# Editing a minibinder against antitermination protein Q

The target is antitermination protein Q from Pandoraea, or possibly one domain of it.

Target sequence: MSTKRDLNVLCEEWAAWHRTRRIFVPPLPVGLLGSIQPRKVGPEPDAICSSALSFFNLAVLSLPESPEKEALYLFYIHRVSHIKRVASALGISRDAFYKRVESGRAQAYRAYCRMVECV

The binder is a 64-residue minibinder, starting from: PPTPEELAASYPPEKARLMIALMRLVAEQETSDADEVLREMLRVFGIPEAELPVYRRAVERLRQ

A model of the two together, with the target as the first chain:
Amino acid sequence: MSTKRDLNVLCEEWAAWHRTRRIFVPPLPVGLLGSIQPRKVGPEPDAICSSALSFFNLAVLSLPESPEKEALYLFYIHRVSHIKRVASALGISRDAFYKRVESGRAQAYRAYCRMVECV
Amino acid sequence: PPTPEELAASYPPEKARLMIALMRLVAEQETSDADEVLREMLRVFGIPEAELPVYRRAVERLRQ
Repeated sequence: MSTKRDLNVLCEEWAAWHRTRRIFVPPLPVGLLGSIQPRKVGPEPDAICSSALSFFNLAVLSLPESPEKEALYLFYIHRVSHIKRVASALGISRDAFYKRVESGRAQAYRAYCRMVECV
Repeated sequence: PPTPEELAASYPPEKARLMIALMRLVAEQETSDADEVLREMLRVFGIPEAELPVYRRAVERLRQ
């Protein structure tokens, strides 16, 4: 029962936690290396050591390889800023890229809920 | 090869439930980097990395 806003907040917290942990990040596709300018990182929330975010990260990692998982990492972890150029390099519209991000975070949250709600 | 439930049996119930759920999720979704997920699980729960092959076999058994 999360709103779209709630999942974005969760994924931003996950990204902040991820930056402090030196965790495996899938590499950028080679075709995107020249077209990426990372978004400026504003003031970070306080560093987060959280078992909940560790479990969410496990849920994200568990997702099958997909365009949605890729977009999730591009948006939150790599923090790409030239979204129109990134989308073009992926062969999709900017709107389609954002839809991939939305779908990816919904998939990750669903997987997380299955983990923590298992009887 | 042991089941996820057998592997988790010696752990506290909350930890065991999370371990079982994750191994089943990895098996069901045919996760492309299953070893990376399992390695991270072992780290989170303080399980020696040397045990990774046992957990990998448990996940592979579930996929059969």

The target's site is largely helical. It offers hydrophobic side chains (F55, L58, L61, M115, V116), the hydroxyls of S54 and S62, a positive charge at R114, and a loop containing L63, P64 and E65. The binder meets it with helix 2, helix 3 and the loop between them.

All structures and effects on binding here are a prediction model's judgments of the interface, not measurements. Each design is made from, and compared with, the best so far, called the working design.

## T31P

T31P, in the binder's loop, is predicted to diminish binding. T31 hydrogen-bonds to the backbone of target S62, and proline has no donor to offer. That may explain the loss, but the variant cannot be placed reliably, so its contacts are unknown.

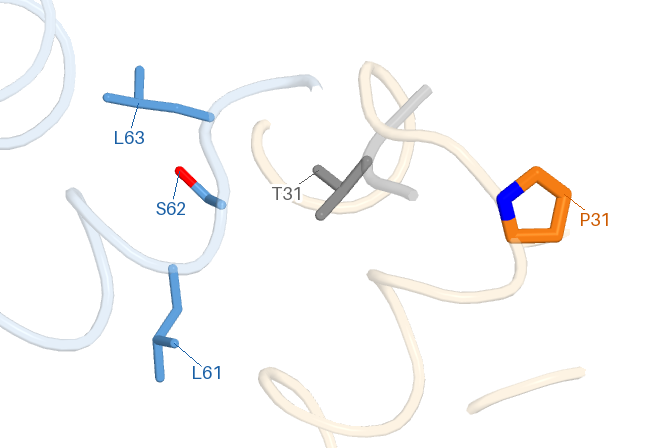
T31P overlaid on the earlier pose, with the old side chain gray, the new one orange, and target L61, S62 and L63 blue. The close-ups each come from a single predicted structure, whose polar contacts are dashed; the description keeps to bonds found in a majority of the models.

## A21Y+V37M+E40V

A21Y+V37M+E40V ranks worse. In helix 2, A21 sits against target M115 and C118, while V37 and E40 in helix 3 share target L61. Tyrosine may be too bulky for alanine's place, but the new binding geometry is uncertain and no edit can be blamed individually.

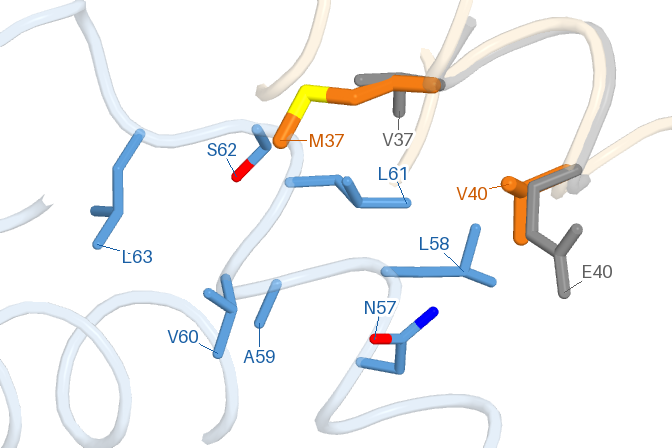
E40V and V37M overlaid on the earlier pose, near target L58, L61 and S62.

## R17E

R17E, a charge reversal in helix 2, is a predicted loss. R17 only grazes target C118, and the variant has no dependable placement, so the contacts do not explain the result.

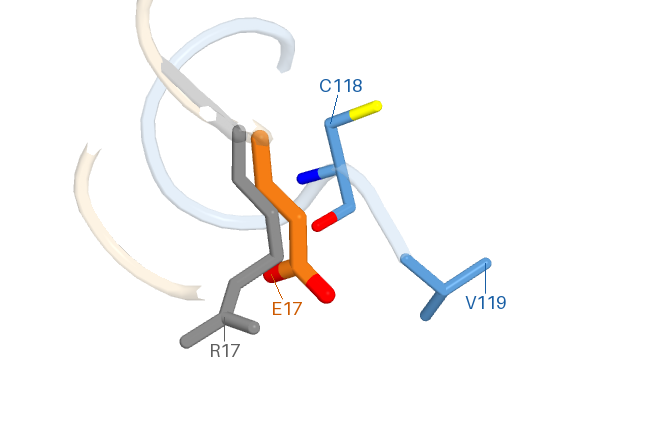
R17E overlaid on the earlier pose, beside target C118 and V119.

## T31P+S32G+V44E

T31P+S32G+V44E comes out far ahead in the prediction and becomes the working design. In the loop, P31 still rests on target S62 and G32 brushes target L63 and E65, but both positions lose their hydrogen bonds. In helix 3, E44 turns valine's simple contact with target S54 into a hydrogen bond and also meets target L58.

Since T31P alone ranks worse, the gain presumably comes from the other edits or from the combination.

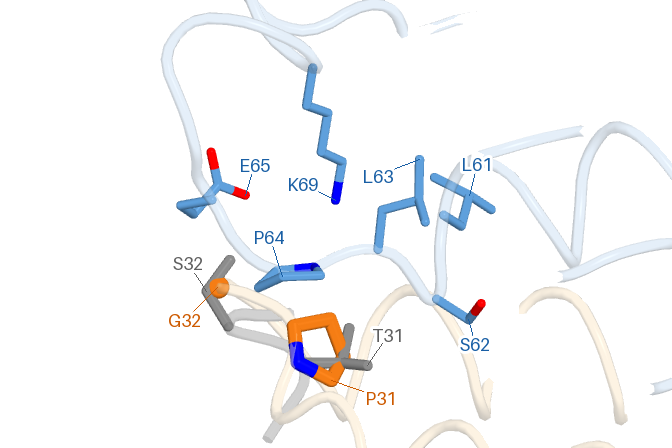
T31P and S32G with target S62, L63, P64 and E65.

## Q29N

Q29N, in helix 2, is predicted to boost binding greatly and is carried forward. The shorter amide keeps the hydrogen bond to the backbone of target S62, gives up the one to its side chain, and lies against target L63 and P64. Binder G32 also gains a backbone hydrogen bond to target E65, while binder L25 and E44 pick up target A111 and F55, respectively. The shorter side chain may let the surfaces settle closer together.

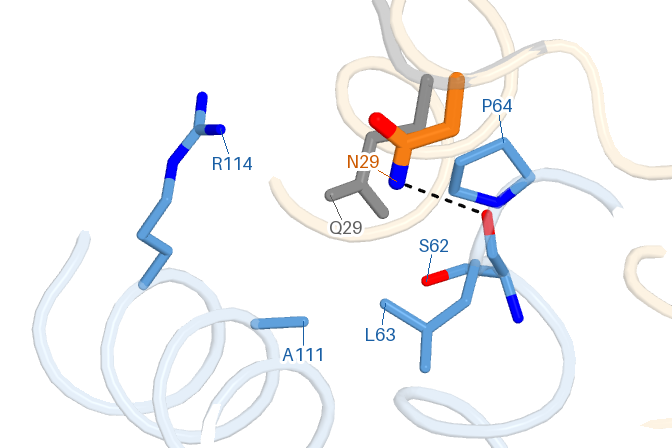
Q29N with target S62, L63 and P64.

## K15R

K15R is predicted to be neutral and is not kept. This helix 2 lysine has no lasting contact with the target, and arginine, with the same charge, only just reaches target F55.

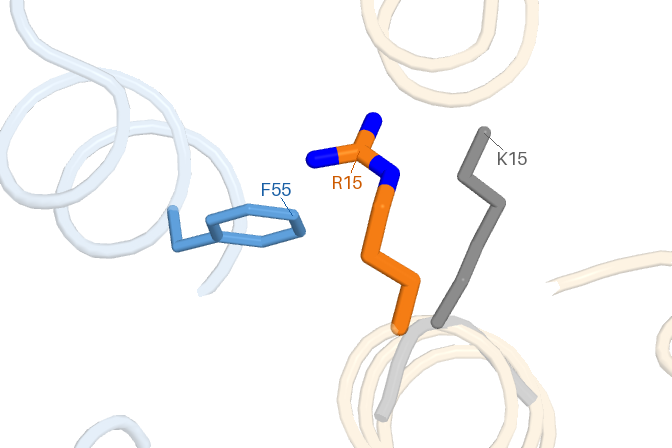
K15R near target F55.

## L18I

L18I is predicted to be beneficial and joins the working design. From helix 2, both isomers contact target F55, M115 and V116. The difference appears next door, where binder R17 gains a salt bridge to target E117. Isoleucine branches closer to the backbone, which may adjust how the helix sits.

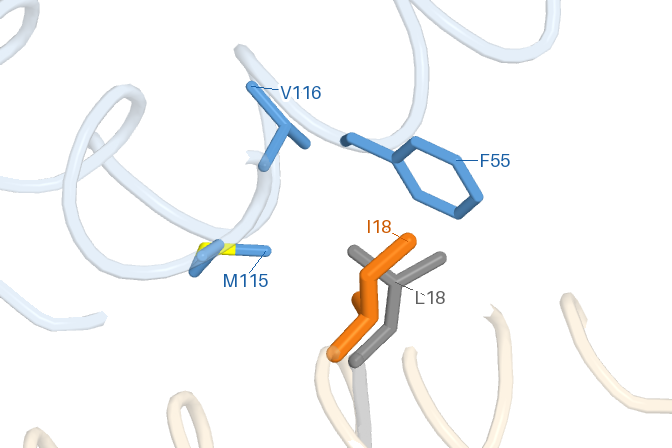
L18I with target F55, M115 and V116.

## V37F

V37F, in helix 3, ranks far worse. Phenylalanine keeps valine's contacts with target L61 and S62 and adds L58. However, binder I18 loses target M115 and V116, binder R17 loses its salt bridge, and binder R43 approaches the like-charged target R21. The larger ring seems to buy local contact by shifting the rest of the interface.

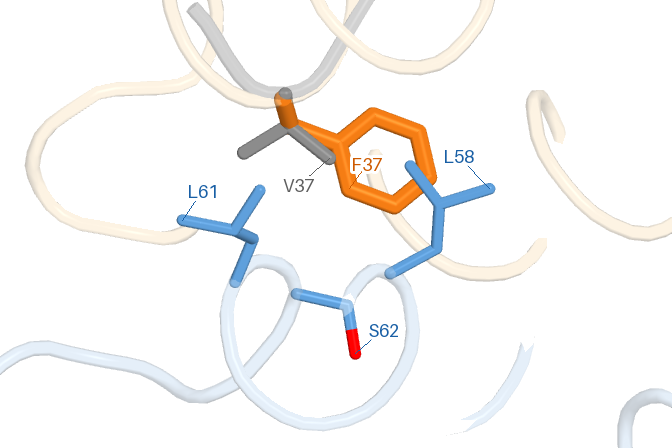
V37F with target L58, L61 and S62.

## N29E

N29E brings a large predicted loss. Glutamate still touches target P64 and forms a salt bridge with target R114, but the hydrogen bond to the target's S62 backbone disappears, as does binder E36's contact with target F24. An amide can donate a hydrogen bond and a carboxylate cannot, and the new charge pair apparently fails to compensate.

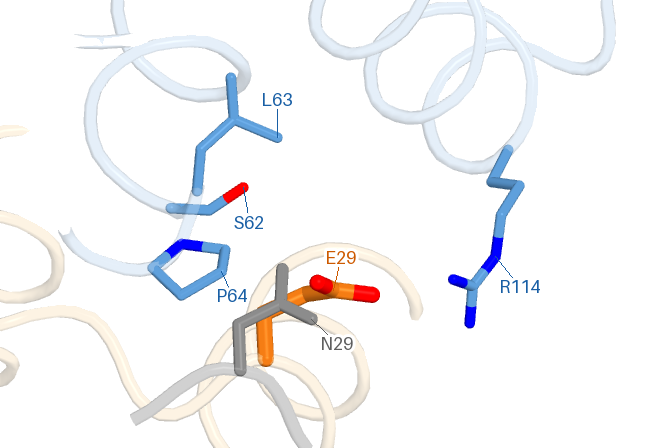
N29E with target S62, P64 and R114.

## E44V

E44V, restoring the starting residue, is predicted to be strongly deleterious. Valine contacts target S54, F55 and L58, but its side chain cannot hydrogen-bond to S54. This isolates one member of the earlier T31P+S32G+V44E set and suggests that the polar bond is worth more here than added nonpolar contact.

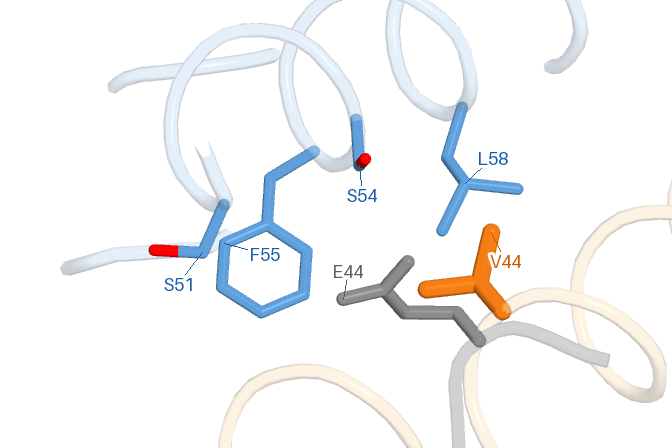
E44V with target S54, F55 and L58.

## E44F

E44F comes out far behind in the prediction. The ring lies against target S54 and F55 without the hydrogen bond. Binder R17 also loses its salt bridge, and I18 parts from target M115 and V116. Small and large hydrophobic residues both fare badly, again pointing to the bond with target S54.

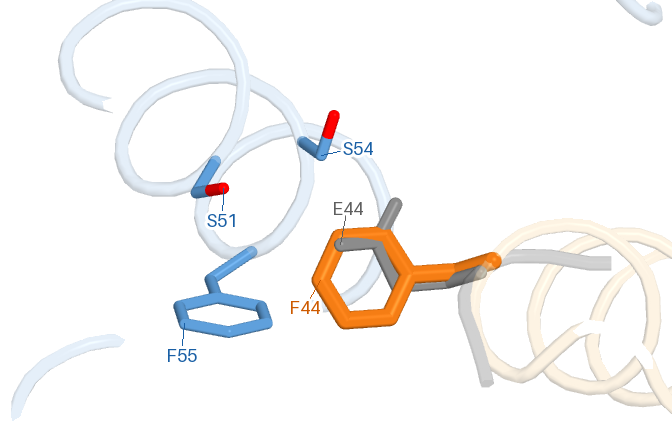
E44F with target S51, S54 and F55.

## E36V

E36V, in helix 3, ranks about the same, so the working design stands. Valine leans on target F24 as glutamate does, suggesting that this contact needs no charge.

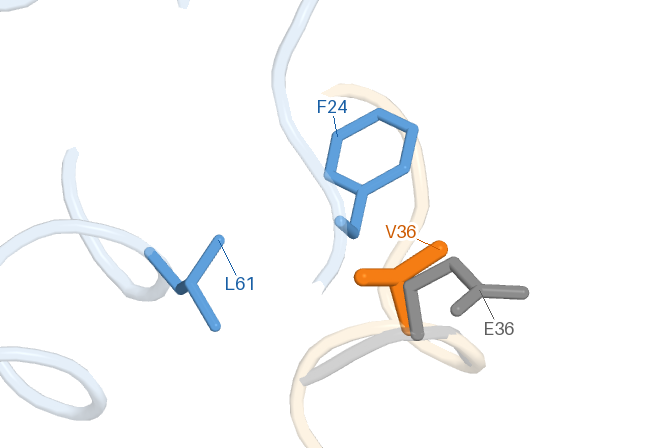
E36V near target F24 and L61.

## E36K

E36K leaves predicted binding essentially unchanged and is not adopted. Lysine only skims target F24 and L61. With negative, nonpolar and positive side chains ranking alike, binder position 36 probably contributes little.

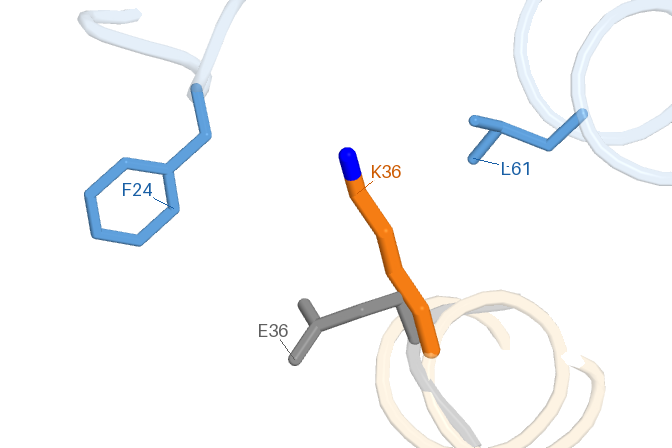
E36K near target F24 and L61.

## L25K

L25K, in helix 2, is predicted to diminish binding sharply. Leucine nestles among target A111, R114 and M115. Lysine gives up that packing and puts a positive charge near target R114, whose salt bridge with binder E28 breaks. Lost hydrophobic contact and repulsion probably both contribute.

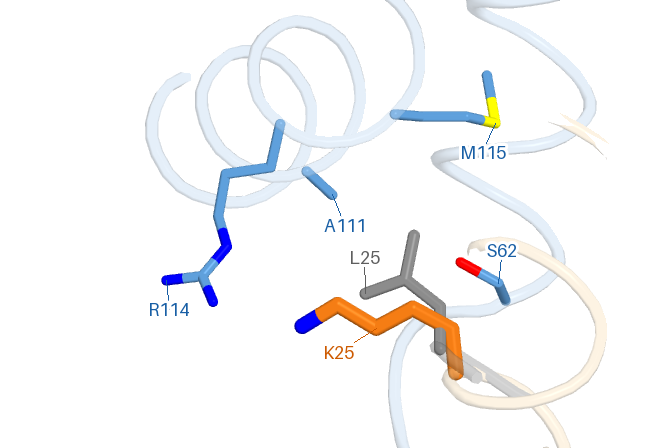
L25K with target A111, R114 and M115.

## L25E+E40W+F45V

L25E+E40W+F45V ranks far worse. It puts a charge at the L25 contact just described, and in helix 3 it enlarges the residue on target L61 and removes the ring against target F55. Any of these could be costly, but they are changed together and the resulting complex is too uncertain to interpret.

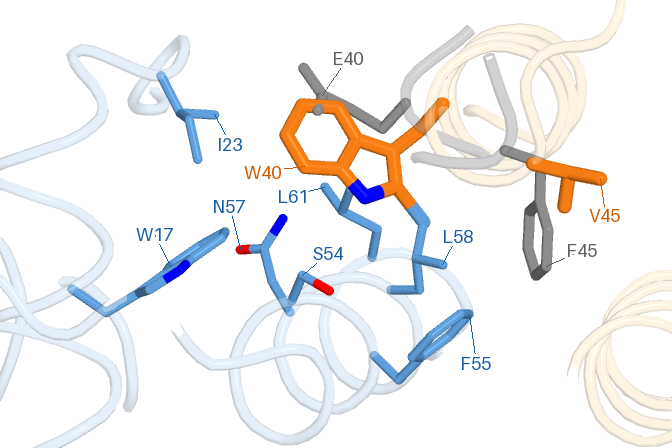
E40W and F45V with target F55, L58 and L61.

## E28N

E28N is predicted to be deleterious. In helix 2, E28 forms a salt bridge with target R114. The shorter, uncharged asparagine holds no consistent contact, so the missing charge pair is the likely cause.

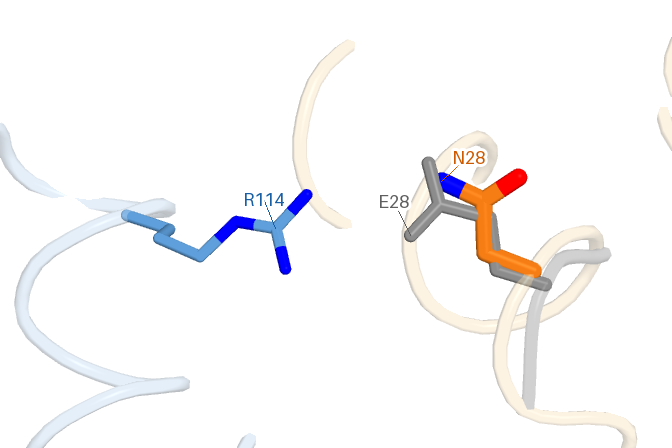
E28N beside target R114.

## L22I+V37M+E44R

L22I+V37M+E44R is a large predicted loss. In the working design, L22 of helix 2 contacts target L58 and M115, V37 meets target L61 and S62, and E44 bonds to target S54. Losing E44 is a plausible cause given its other replacements, but the model finds no trustworthy arrangement and the edits cannot be separated.

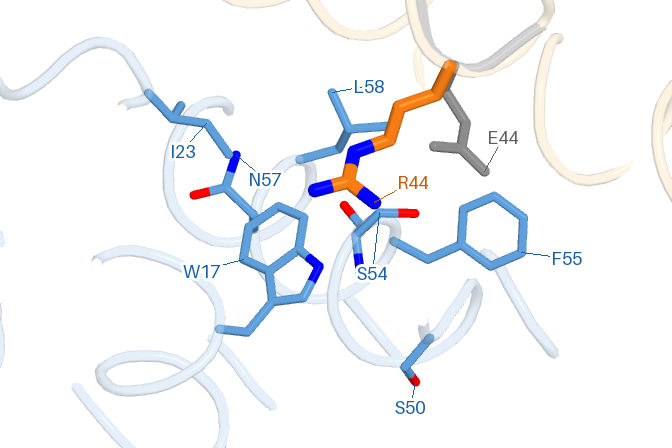
E44R overlaid on the earlier pose, near target S54, F55 and L58.

## The final design and what the target wants

The best design carries L18I+Q29N+T31P+S32G+V44E and ranks far better than the start, with a confidently predicted interface.

Final sequence: PPTPEELAASYPPEKARIMIALMRLVAENEPGDADEVLREMLREFGIPEAELPVYRRAVERLRQ

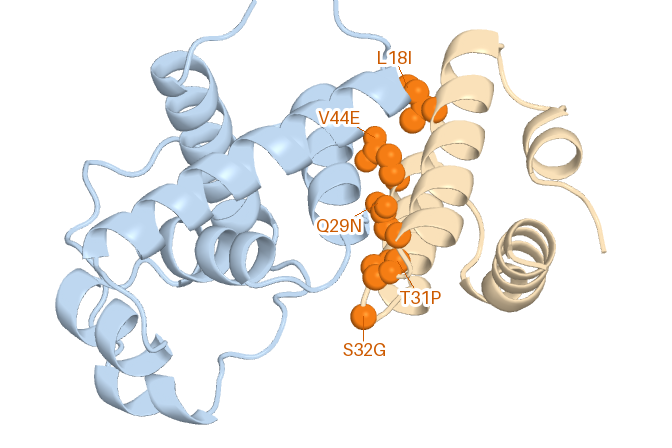
The final complex, with the target pale blue, the binder pale orange, and side chains that differ from the start as orange spheres.

The predictions favor a hydrophobic face on binder helix 2: isoleucine at 18 against target F55, M115 and V116, and leucine at 25 against target A111, R114 and M115. Binder A21, L22 and F45 add nonpolar contact, though none is tested alone. At binder position 37, compact valine is preferred to phenylalanine.

Around this core, they favor specific polar partners: asparagine at 29 for the target's S62 backbone, glutamate at 44 for target S54, glutamate at 28 for target R114, and arginine at 17 for target E117. The binder's P31 and G32 suit the final design, but neither is shown to help by itself. Positions 15 and 36 tolerate the replacements tried.

The edits to avoid, by these predictions, are those that put a charge at 25, crowd 37 with a ring, remove either salt bridge, or trade the hydrogen bonds at 29 and 44 for other contacts.